# Antibody replacements at the surface of an Okeania DUF2949 protein

The target is a DUF2949 domain-containing protein from Okeania. Its site combines a largely hydrophobic helical surface with loops that offer backbone hydrogen bonds.

Target sequence: MEGDRKTTLFLNFLQEELAISAAAISVARKHSEASCGPLPMILWKFGMISLQQLQQIFDWHESYDSNTLCYDRPI

Starting antibody Fv: VH: QVQLVQSGAEVKKPGASVKVSCKAFGYTFALHFIHWVRQAPGQGLEWVGWITPALGYTNYAQKFQGRVTMTRDTSISTAYMELSRLRSDDTAVYYCARGDNMTGELDIWGQGTMVTVSS VL: DIQMTQSPSSVSASVGDRVTIACRASESVSKHLNWYQQRPGKAPQLLIYAASNLHSGVPSRFSGSGSGTDFTLTINSLQPEDFATYYCQQFYTDRITFGGGTKLEIK

In silico complex, binder last:
């Protein structure tokens, strides 16, 4: 499923590229589930990422969406 | 000065419970994980669990699941660990430590609380 | 849970020596590994975070390296105050684990 693949790649980006601890990711995911809030905003709100890392997350989403759209679209 | 100050030593009998406190000074208590780590006499460090003070979420080591409860009171910047159904091999120094939210290292440690469990 | 194995369990060395301590994880922890020093009768203190980064105030004679499953702490030019037990710790999972420790004796 595309949604499951994007989620897996995103969590790997957080942990491997941004070096965010597994504990922080676990808490943010649990709270996102409970509050229906978006994961990046929860991470930022509770001091688990910097504003610079929040920007890197937005850049990651934009890059992923551009590559996926180009790849998945028939011409 | 950033520091964590723990409650005093406890002597308990098998089957009892103990509750150790950890009061934070000099930083925003709500914005950092609190970990609990124990050390039996002459032994290594053993992680017990963590709590997120802002949200109250917890995670416990499997061996303590069902026996440990971690709580906090953000109004007094204090974390608590309660361990129930004590047995003699729970005799240890119990540390609280501040965990960095982003990278997870334990950069500030309390002085430790000796808990002795004896018949 | 990820098991962390330290070797050796103890080592004797002289002031001025170079000492290496190994830490092996049962599965990859990427670079998510910390090192702590515990002097006798004291709480542990952070030395190195994320495999190779010195914590503030830690002398440059300490260094860390490795990724994946194999990690090394190195102490160059051992000093008397380095007599302590050293622990590695992974934070790759949300249930952290410590190594069994390596006791460094000065002699």
């Amino acid at each position: 499923m595309e949604g499951d693949r994007k989620t897996t790649l995103f969590l790997n980006f957080l942990q491997e590229e941004l070096a965010i601890s597994a504990a922080a990711i676990s808490v943010a995911r649990k709270h996102s589930e409970a509050s229906c809030g978006p994961l990046p905003m929860i991470l930022w709100k509770f001091g688990m990422i910097s504003l610079q890392q929040l920007q890197q997350i937005f850049d990651w989403h934009e890059s992923y969406d551009s590559n996926t759209l180009c790849y998945d679209r028939p011409i | 000065q950033v520091q964590l100050v723990q409650s005093g030593a406890e002597v308990k009998k098998p089957g009892a419970s103990v509750k150790v406190s950890c009061k934070a000074f000099g930083y925003t208590f709500a914005l950092h994980f609190i970990h609990w780590v124990r050390q039996a006499p002459g032994q290594g460090l053993e992680w017990v669990g963590w709590i997120t003070p802002a949200l109250g979420y917890t995670n416990y080591a499997q061996k303590f699941q069902g026996r440990v409860t971690m709580t906090r009171d953000t109004s007094i910047s204090t974390a608590y660990m309660e361990l129930s159904r004590l047995r003699s091999d729970d005799t240890a120094v119990y540390y609280c430590a501040r965990g960095d939210n982003m990278t997870g290292e334990l950069d500030i440690w309390g002085q430790g609380t000796m808990v002795t469990v004896s018949s | 849970d990820i098991q962390m194995t330290q070797s050796p369990s103890s080592v004797s060395a002289s002031v001025g020596d170079r000492v290496t301590i190994a830490c092996r994880a049962s599965e990859s922890v990427s670079k998510h590994l910390n090192w702590y020093q515990q002097r006798p009768g004291k709480a542990p203190q952070l030395l190195i975070y994320a495999a190779s980064n010195l914590h503030s105030g830690v002398p440059s004679r300490f260094s860390g390296s490795g990724s994946g499953t194999d990690f090394t702490l190195t102490i160059n030019s051992l000093q008397p105050e380095d007599f302590a037990t050293y622990y590695c710790q992974q934070f790759y999972t949300d249930r952290i684990t410590f190594g069994g420790g390596t006791k460094l004796e000065i002699k």

All structures and binding outcomes here are computed predictions, not measurements. Numbering is sequential along each chain. Antibody residues are marked heavy-chain or light-chain, and unmarked residues belong to the target. The starting design is the first lead.

## Heavy-chain p.Met102Asn + p.Thr103Gln

Heavy-chain Met102, in CDR-H3, packs against Met48 and Ile49 and shares a backbone hydrogen bond with Ser21. Heavy-chain Thr103 grazes Ala19 and Ser21. Is binding preserved in this candidate?

Result: Preserved and greatly improved, in the prediction; this becomes the current lead. Asparagine keeps the Ser21 bond and adds hydrogen bonds to Gln53 and the Met48 backbone. Glutamine stays peripheral, so asparagine probably contributes more, though the two changed together.

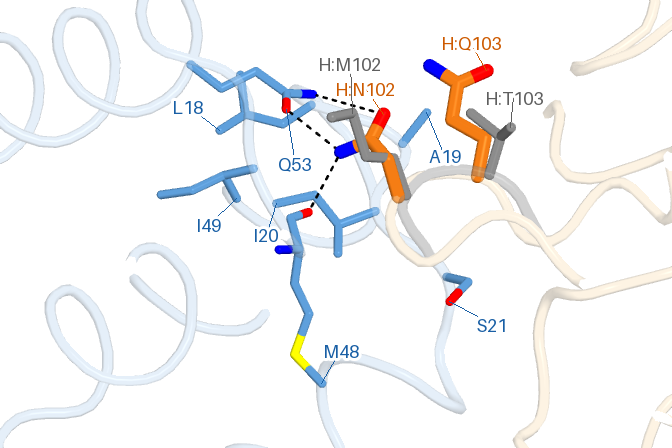
Heavy-chain p.Met102Asn + p.Thr103Gln near Ser21, Met48 and Gln53, with old side chains gray, new ones orange and target residues blue. Each close-up shows one of several predicted models, with close polar atoms joined by dashes; the text follows the consensus of the predictions, so the two can differ.

## Heavy-chain p.Phe33Asn + p.Tyr57Arg

Heavy-chain Phe33 covers Ala23, Ala24 and Val27. Heavy-chain Tyr57 lies against Val27, Lys30 and His31, hydrogen-bonding to the histidine. Do these replacements strengthen or weaken the complex?

Result: They weaken the modelled complex sharply, and the lead stands. No reliable pose emerges. Losing two aromatic rings and placing positive charge near Lys30 are both plausible costs.

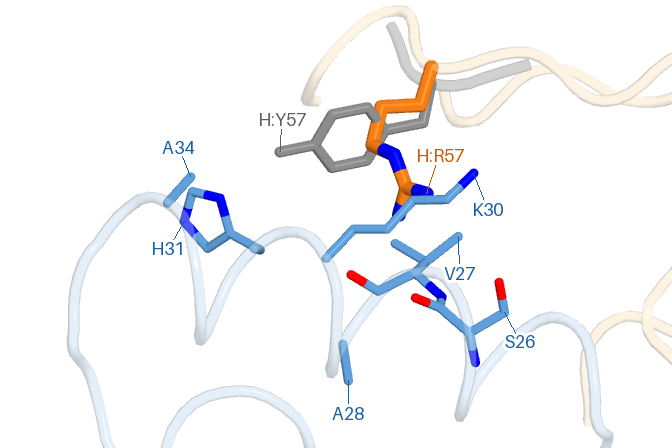
Heavy-chain p.Tyr57Arg, laid onto the lead's pose beside Val27, Lys30 and His31.

## Heavy-chain p.Gln103Thr + light-chain p.Phe91Ile

Heavy-chain Gln103 skims Leu18, Ala19 and Ser21, while light-chain Phe91, in CDR-L3, rests on Ser21. Would dropping this candidate mean missing a better binder?

Result: Yes, it is predicted to bind better and becomes the current lead. The restored threonine remains peripheral, and isoleucine only brushes Ala22. Heavy-chain Asn102 gains packing against Met48, so the smaller side chains may let CDR-H3 settle closer.

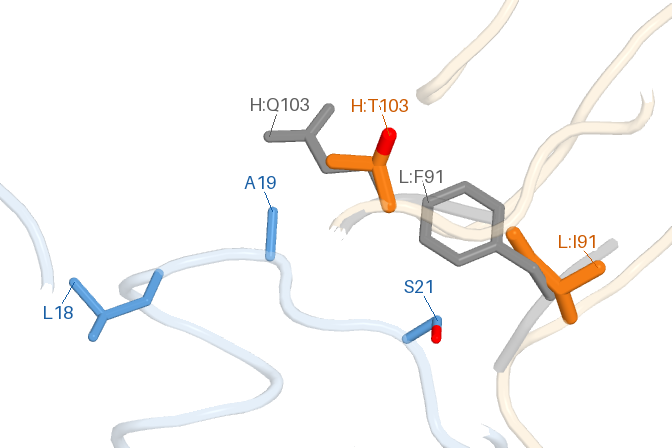
Heavy-chain p.Gln103Thr + light-chain p.Phe91Ile near Leu18, Ala19 and Ser21.

## Light-chain p.Tyr92Thr

Light-chain Tyr92 packs against Gln15, bonds to it through its own backbone, and hydrogen-bonds to Glu16. Would threonine raise or lower binding relative to the current lead?

Result: Lower it, by prediction, so tyrosine stays. Of those contacts, only the backbone bond survives. Threonine seems too short to cover Gln15 or reach Glu16.

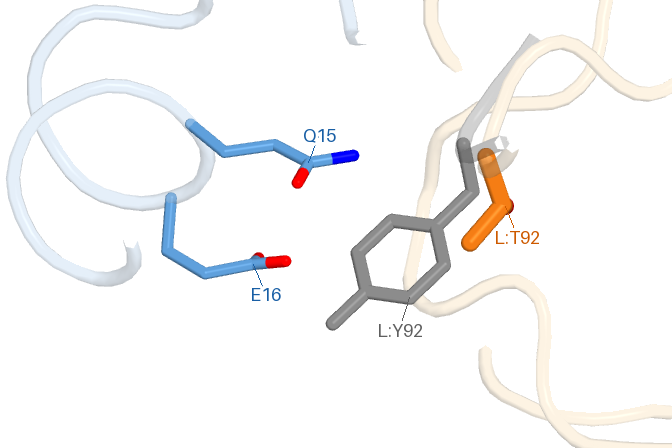
Light-chain p.Tyr92Thr beside Gln15 and Glu16.

## Heavy-chain p.Leu55Met + p.Asn102Glu

Heavy-chain Leu55 touches His31 and Phe46; heavy-chain Asn102 bonds to Ser21, Met48 and Gln53. Would this candidate lose grip on the target?

Result: Yes, its modelled grip loosens greatly, and it is set aside. Methionine loses His31. Glutamate still bonds to Ser21 and Gln53 but not to the Met48 backbone, perhaps because a carboxylate cannot donate a hydrogen bond. Either loss could matter.

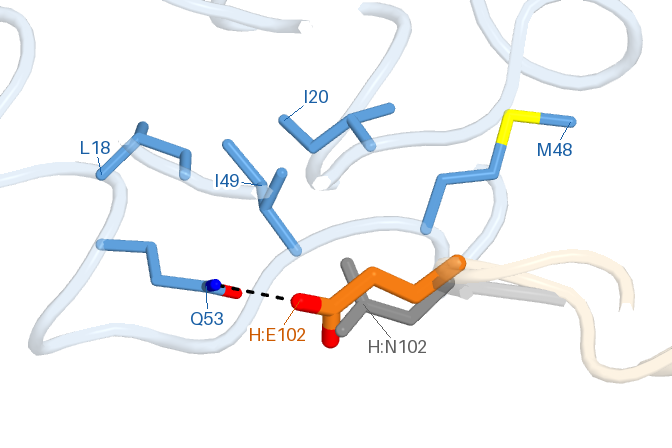
Heavy-chain p.Asn102Glu among Ile20, Met48 and Gln53.

## Heavy-chain p.Tyr57Phe + p.Asn102Pro

Heavy-chain Tyr57 hydrogen-bonds to His31, and heavy-chain Asn102 to Ser21, Met48 and Gln53. Is binding preserved with both replaced?

Result: No, predicted binding is much reduced; the lead is unchanged. Phenylalanine keeps the ring's packing but lacks the hydroxyl for His31. Proline meets Ile20 and retains Ser21 while giving up Met48 and Gln53. The lost hydrogen bonds are the likely cost.

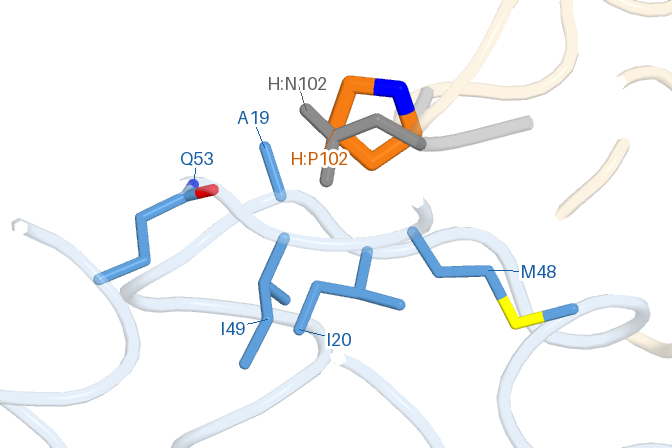
Heavy-chain p.Asn102Pro near Ile20, Met48 and Gln53.

## Heavy-chain p.Thr52Lys + p.Asn102Asp

Heavy-chain Thr52, in CDR-H2, touches Val27, while heavy-chain Asn102 links Ser21, Met48 and Gln53. Do charged replacements strengthen or weaken the complex?

Result: They weaken it severely in the prediction, and neither is kept. The pose is too uncertain to read contacts from, but burying charges beside Val27 and Met48 could be costly.

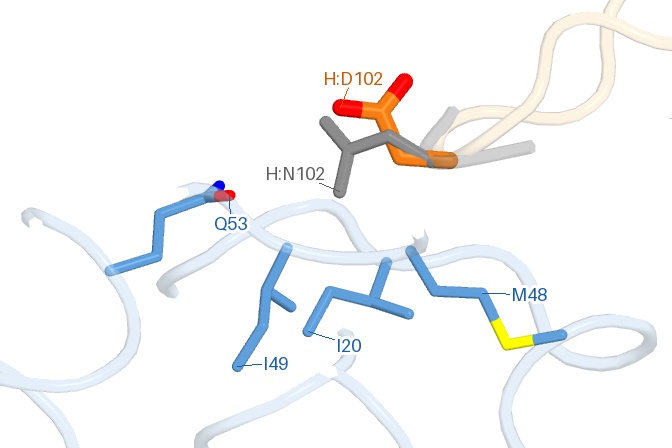
Heavy-chain p.Asn102Asp with Met48, Ile49 and Gln53.

## Heavy-chain p.Phe33Leu + p.Ala54Leu

Heavy-chain Phe33, in CDR-H1, spans Ala23, Ala24, Val27 and Met48; heavy-chain Ala54 meets Phe46. Would skipping this candidate mean missing a better binder?

Result: No, drop it; computed binding declines. Heavy-chain Leu54 still meets Phe46, but heavy-chain Leu33 only grazes Ala23 and Val27. Hydrophobicity alone may not substitute for a broad ring.

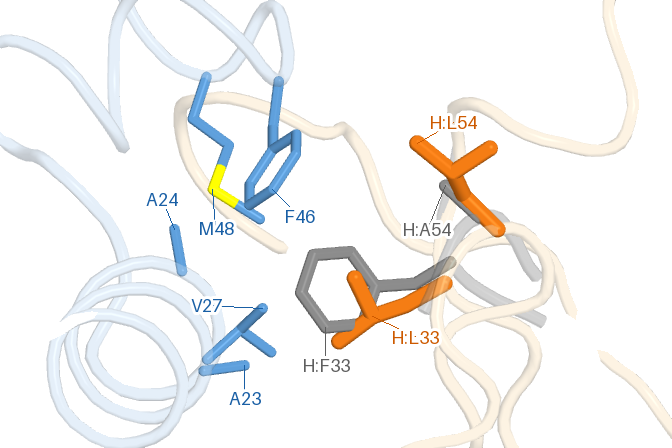
Heavy-chain p.Phe33Leu + p.Ala54Leu near Ala23, Val27 and Phe46.

## Heavy-chain p.Trp50Lys

Heavy-chain Trp50, in CDR-H2, lies against Ala23 and Val27. Would lysine be expected to raise or lower binding?

Result: Lower it, by a large predicted margin, so tryptophan stays. Lysine reaches Ala23 but loses Val27. A flexible, charged side chain is probably a poor cover for this nonpolar helix face.

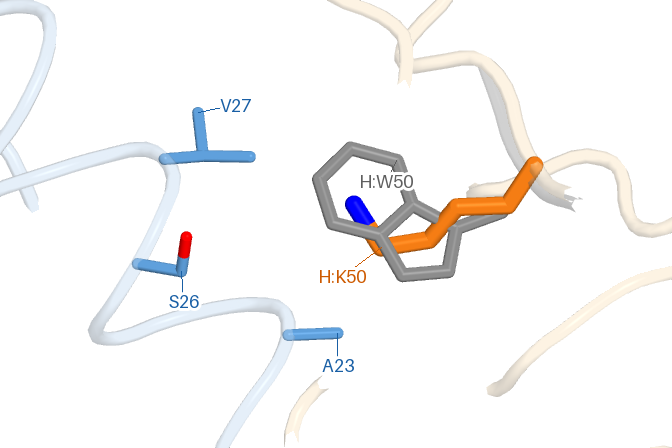
Heavy-chain p.Trp50Lys beside Ala23, Ser26 and Val27.

## Heavy-chain p.Thr52Phe

Heavy-chain Thr52 packs against Val27 alone. Would the antibody lose grip with phenylalanine here?

Result: No, its predicted grip tightens, making this the current lead. The ring keeps Val27 and adds Phe46 and Met48, apparently bridging hydrophobic surfaces that threonine cannot span.

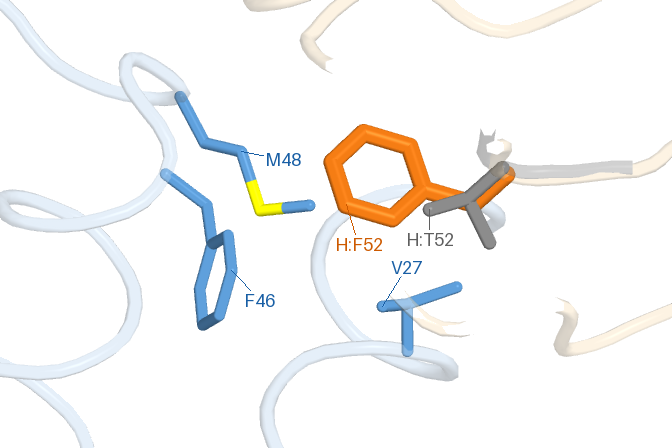
Heavy-chain p.Thr52Phe with Val27, Phe46 and Met48.

## Heavy-chain p.Phe52Asn + p.Gly104Ala

Heavy-chain Phe52 contacts Val27, Phe46 and Met48; heavy-chain Gly104 scarcely reaches Ser21. Is binding preserved in this candidate?

Result: No, modelled binding is reduced, and the lead holds. Asparagine retains only Val27, and heavy-chain Leu31 and heavy-chain Ala54 also lose Phe46. Alanine remains marginal at Ser21, so the uncovered hydrophobic patch is the likelier cause.

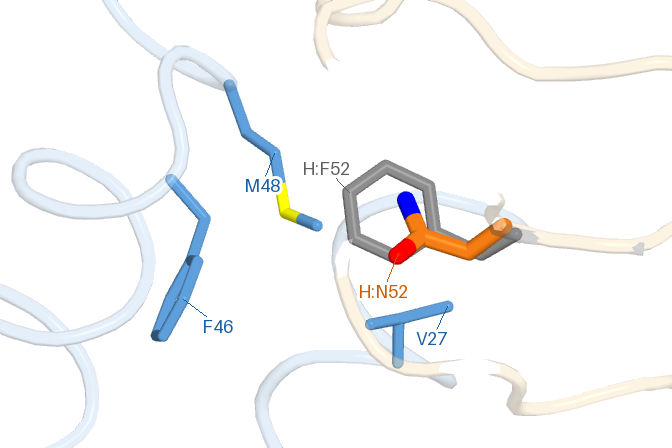
Heavy-chain p.Phe52Asn beside Val27, Phe46 and Met48.

## Heavy-chain p.Phe33Gln + light-chain p.His32Tyr

Heavy-chain Phe33 covers Ala23, Ala24, Val27 and Met48. Light-chain His32, in CDR-L1, touches Gln15 and Ala19 and bonds to the Gln15 backbone. Does this pair strengthen or weaken the complex?

Result: It weakens the computed complex and is not carried forward. Tyrosine adds packing and a hydrogen bond at Ile20, while glutamine holds only Ala23, bonding to its backbone. The lost phenylalanine packing seems to outweigh the new bonds.

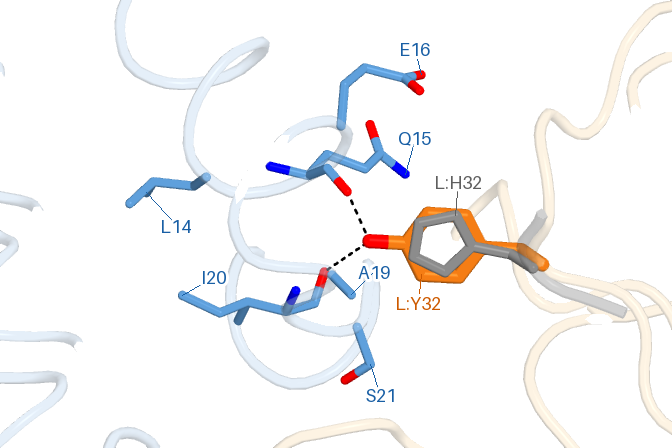
Light-chain p.His32Tyr near Gln15, Ala19 and Ile20.

## Heavy-chain p.Asn102Thr + light-chain p.Ile91Met

Heavy-chain Asn102 bonds to Ser21, Met48 and Gln53; light-chain Ile91 brushes Ala22. Would omitting this candidate mean missing a better binder?

Result: No, it is predicted to bind about the same, so the lead remains. Threonine loses Gln53 but keeps the Ser21 and Met48 backbone bonds and packs against Ile20 and Met48. Its hydroxyl plausibly stands in for the amide. Methionine stays peripheral.

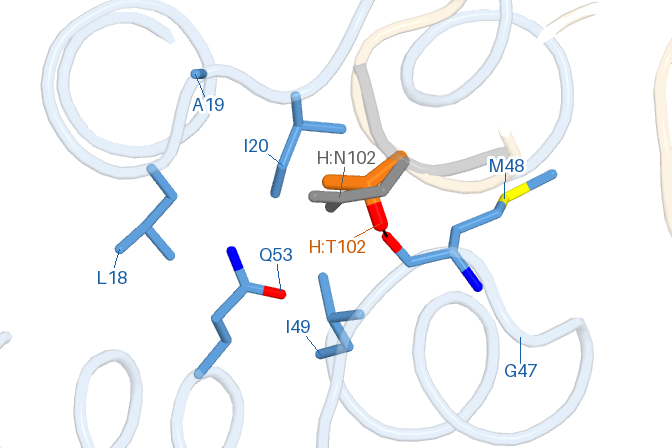
Heavy-chain p.Asn102Thr among Ile20, Met48 and Gln53.

## Heavy-chain p.Asn102Leu

Heavy-chain Asn102 hydrogen-bonds to Gln53 and the backbones of Ser21 and Met48. Would similarly sized leucine raise or lower binding?

Result: Lower it steeply, the prediction says; asparagine stays. Leucine packs against Met48 and Ile49 but makes none of those bonds. This single replacement suggests that polar bonding matters more here than filling space.

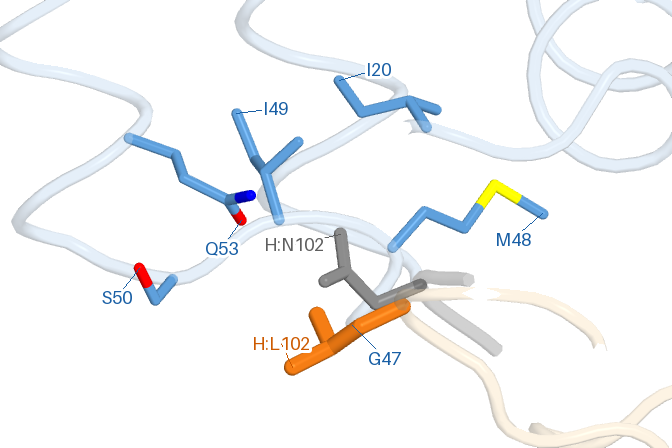
Heavy-chain p.Asn102Leu near Met48, Ile49 and Gln53.

## Heavy-chain p.Phe52Val

Heavy-chain Phe52 bridges Val27, Phe46 and Met48. Would a valine candidate lose grip?

Result: Yes, its expected grip loosens, and phenylalanine is retained. Like threonine and asparagine, valine reaches only Val27, suggesting that this position needs reach as well as hydrophobicity.

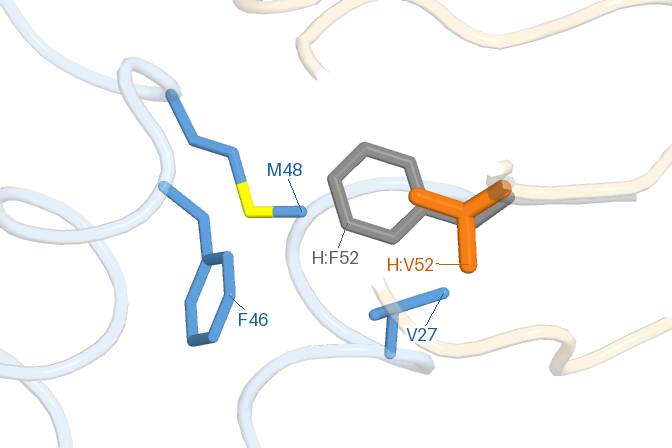
Heavy-chain p.Phe52Val with Val27, Phe46 and Met48.

## Light-chain p.Thr93Phe

Light-chain Thr93 makes only glancing contact with Ala22. Is binding preserved with phenylalanine?

Result: Yes, predicted binding is essentially preserved, and the lead is unchanged. The ring also just skims Ala22. Light-chain Tyr92 gains packing against Glu16 while light-chain Asp94 loses Ala22 and Ser26, shifts that may offset each other.

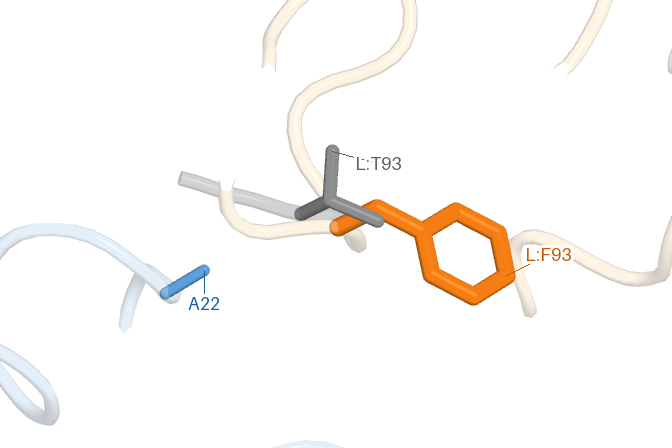
Light-chain p.Thr93Phe beside Ala22.

## Heavy-chain p.Tyr57Leu

Heavy-chain Tyr57, in CDR-H2, lies along Val27, Lys30 and His31, hydrogen-bonding to the last. Does leucine strengthen or weaken the complex?

Result: It weakens the modelled complex, so tyrosine stays. Leucine keeps Val27 and Lys30 but loses His31, probably because it is shorter and has no hydroxyl.

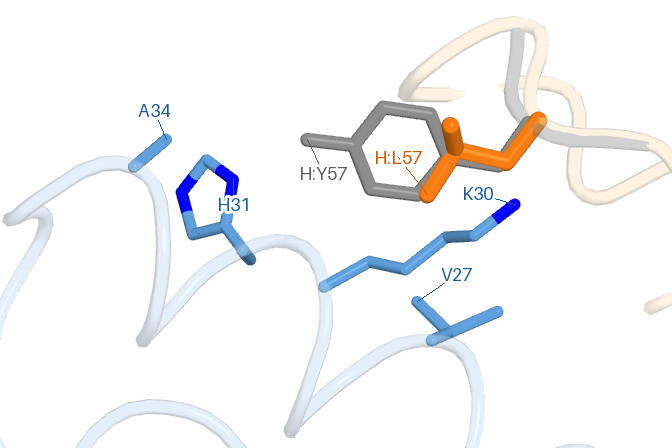
Heavy-chain p.Tyr57Leu near Val27, Lys30 and His31.

## Heavy-chain p.Thr103Tyr + light-chain p.Ile91Phe

Heavy-chain Thr103 now rests on Ala19, and light-chain Ile91 grazes Ala22. Would discarding this candidate mean missing a better binder?

Result: No, drop it; predicted binding declines. Tyrosine keeps Ala19 and phenylalanine meets Ser21, but heavy-chain Tyr57 loses its His31 bond and heavy-chain Asn102 its Met48 bond. The added bulk may nudge the interface out of alignment.

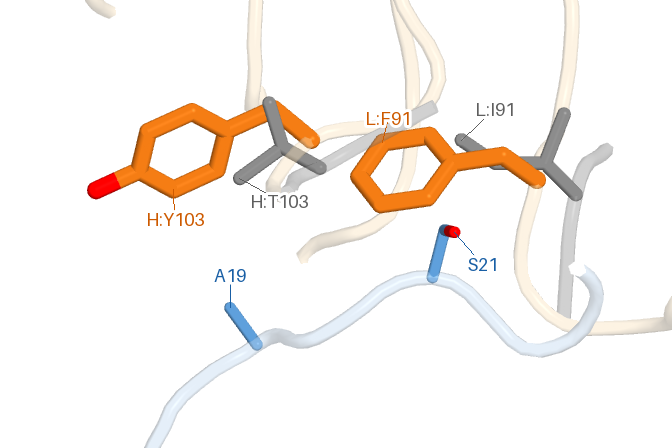
Heavy-chain p.Thr103Tyr + light-chain p.Ile91Phe beside Ala19 and Ser21.

## The final design

The best candidate carries heavy-chain p.Thr52Phe + heavy-chain p.Met102Asn + light-chain p.Phe91Ile. It is predicted to bind far better than the start, with a confidently modelled interface.

Final sequence: VH: QVQLVQSGAEVKKPGASVKVSCKAFGYTFALHFIHWVRQAPGQGLEWVGWIFPALGYTNYAQKFQGRVTMTRDTSISTAYMELSRLRSDDTAVYYCARGDNNTGELDIWGQGTMVTVSS VL: DIQMTQSPSSVSASVGDRVTIACRASESVSKHLNWYQQRPGKAPQLLIYAASNLHSGVPSRFSGSGSGTDFTLTINSLQPEDFATYYCQQIYTDRITFGGGTKLEIK

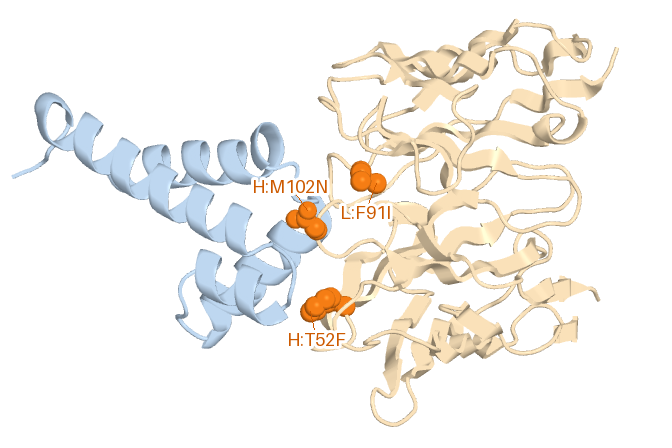
The whole final complex, with the target pale blue, the antibody pale orange and side chains that differ from the start as orange spheres.

## What this target wants from a binder

The predictions favor aromatic cover over Ala23, Val27, Phe46 and Met48, supplied by heavy-chain Phe33, heavy-chain Trp50 and heavy-chain Phe52. On either side, they favor tyrosines that both pack and hydrogen-bond: heavy-chain Tyr57 at His31, and light-chain Tyr92 at Gln15 and Glu16.

At heavy-chain position 102, they favor a small, neutral side chain that can hydrogen-bond to the Met48 backbone: asparagine, or possibly threonine. Light-chain position 91 appears to suit isoleucine or methionine, while light-chain position 93 accepts threonine or phenylalanine.

They disfavor shrinking the interface aromatics just named, putting charge against the hydrophobic patch, giving up the Met48 backbone bond, and placing rings at heavy-chain position 103 and light-chain position 91 together.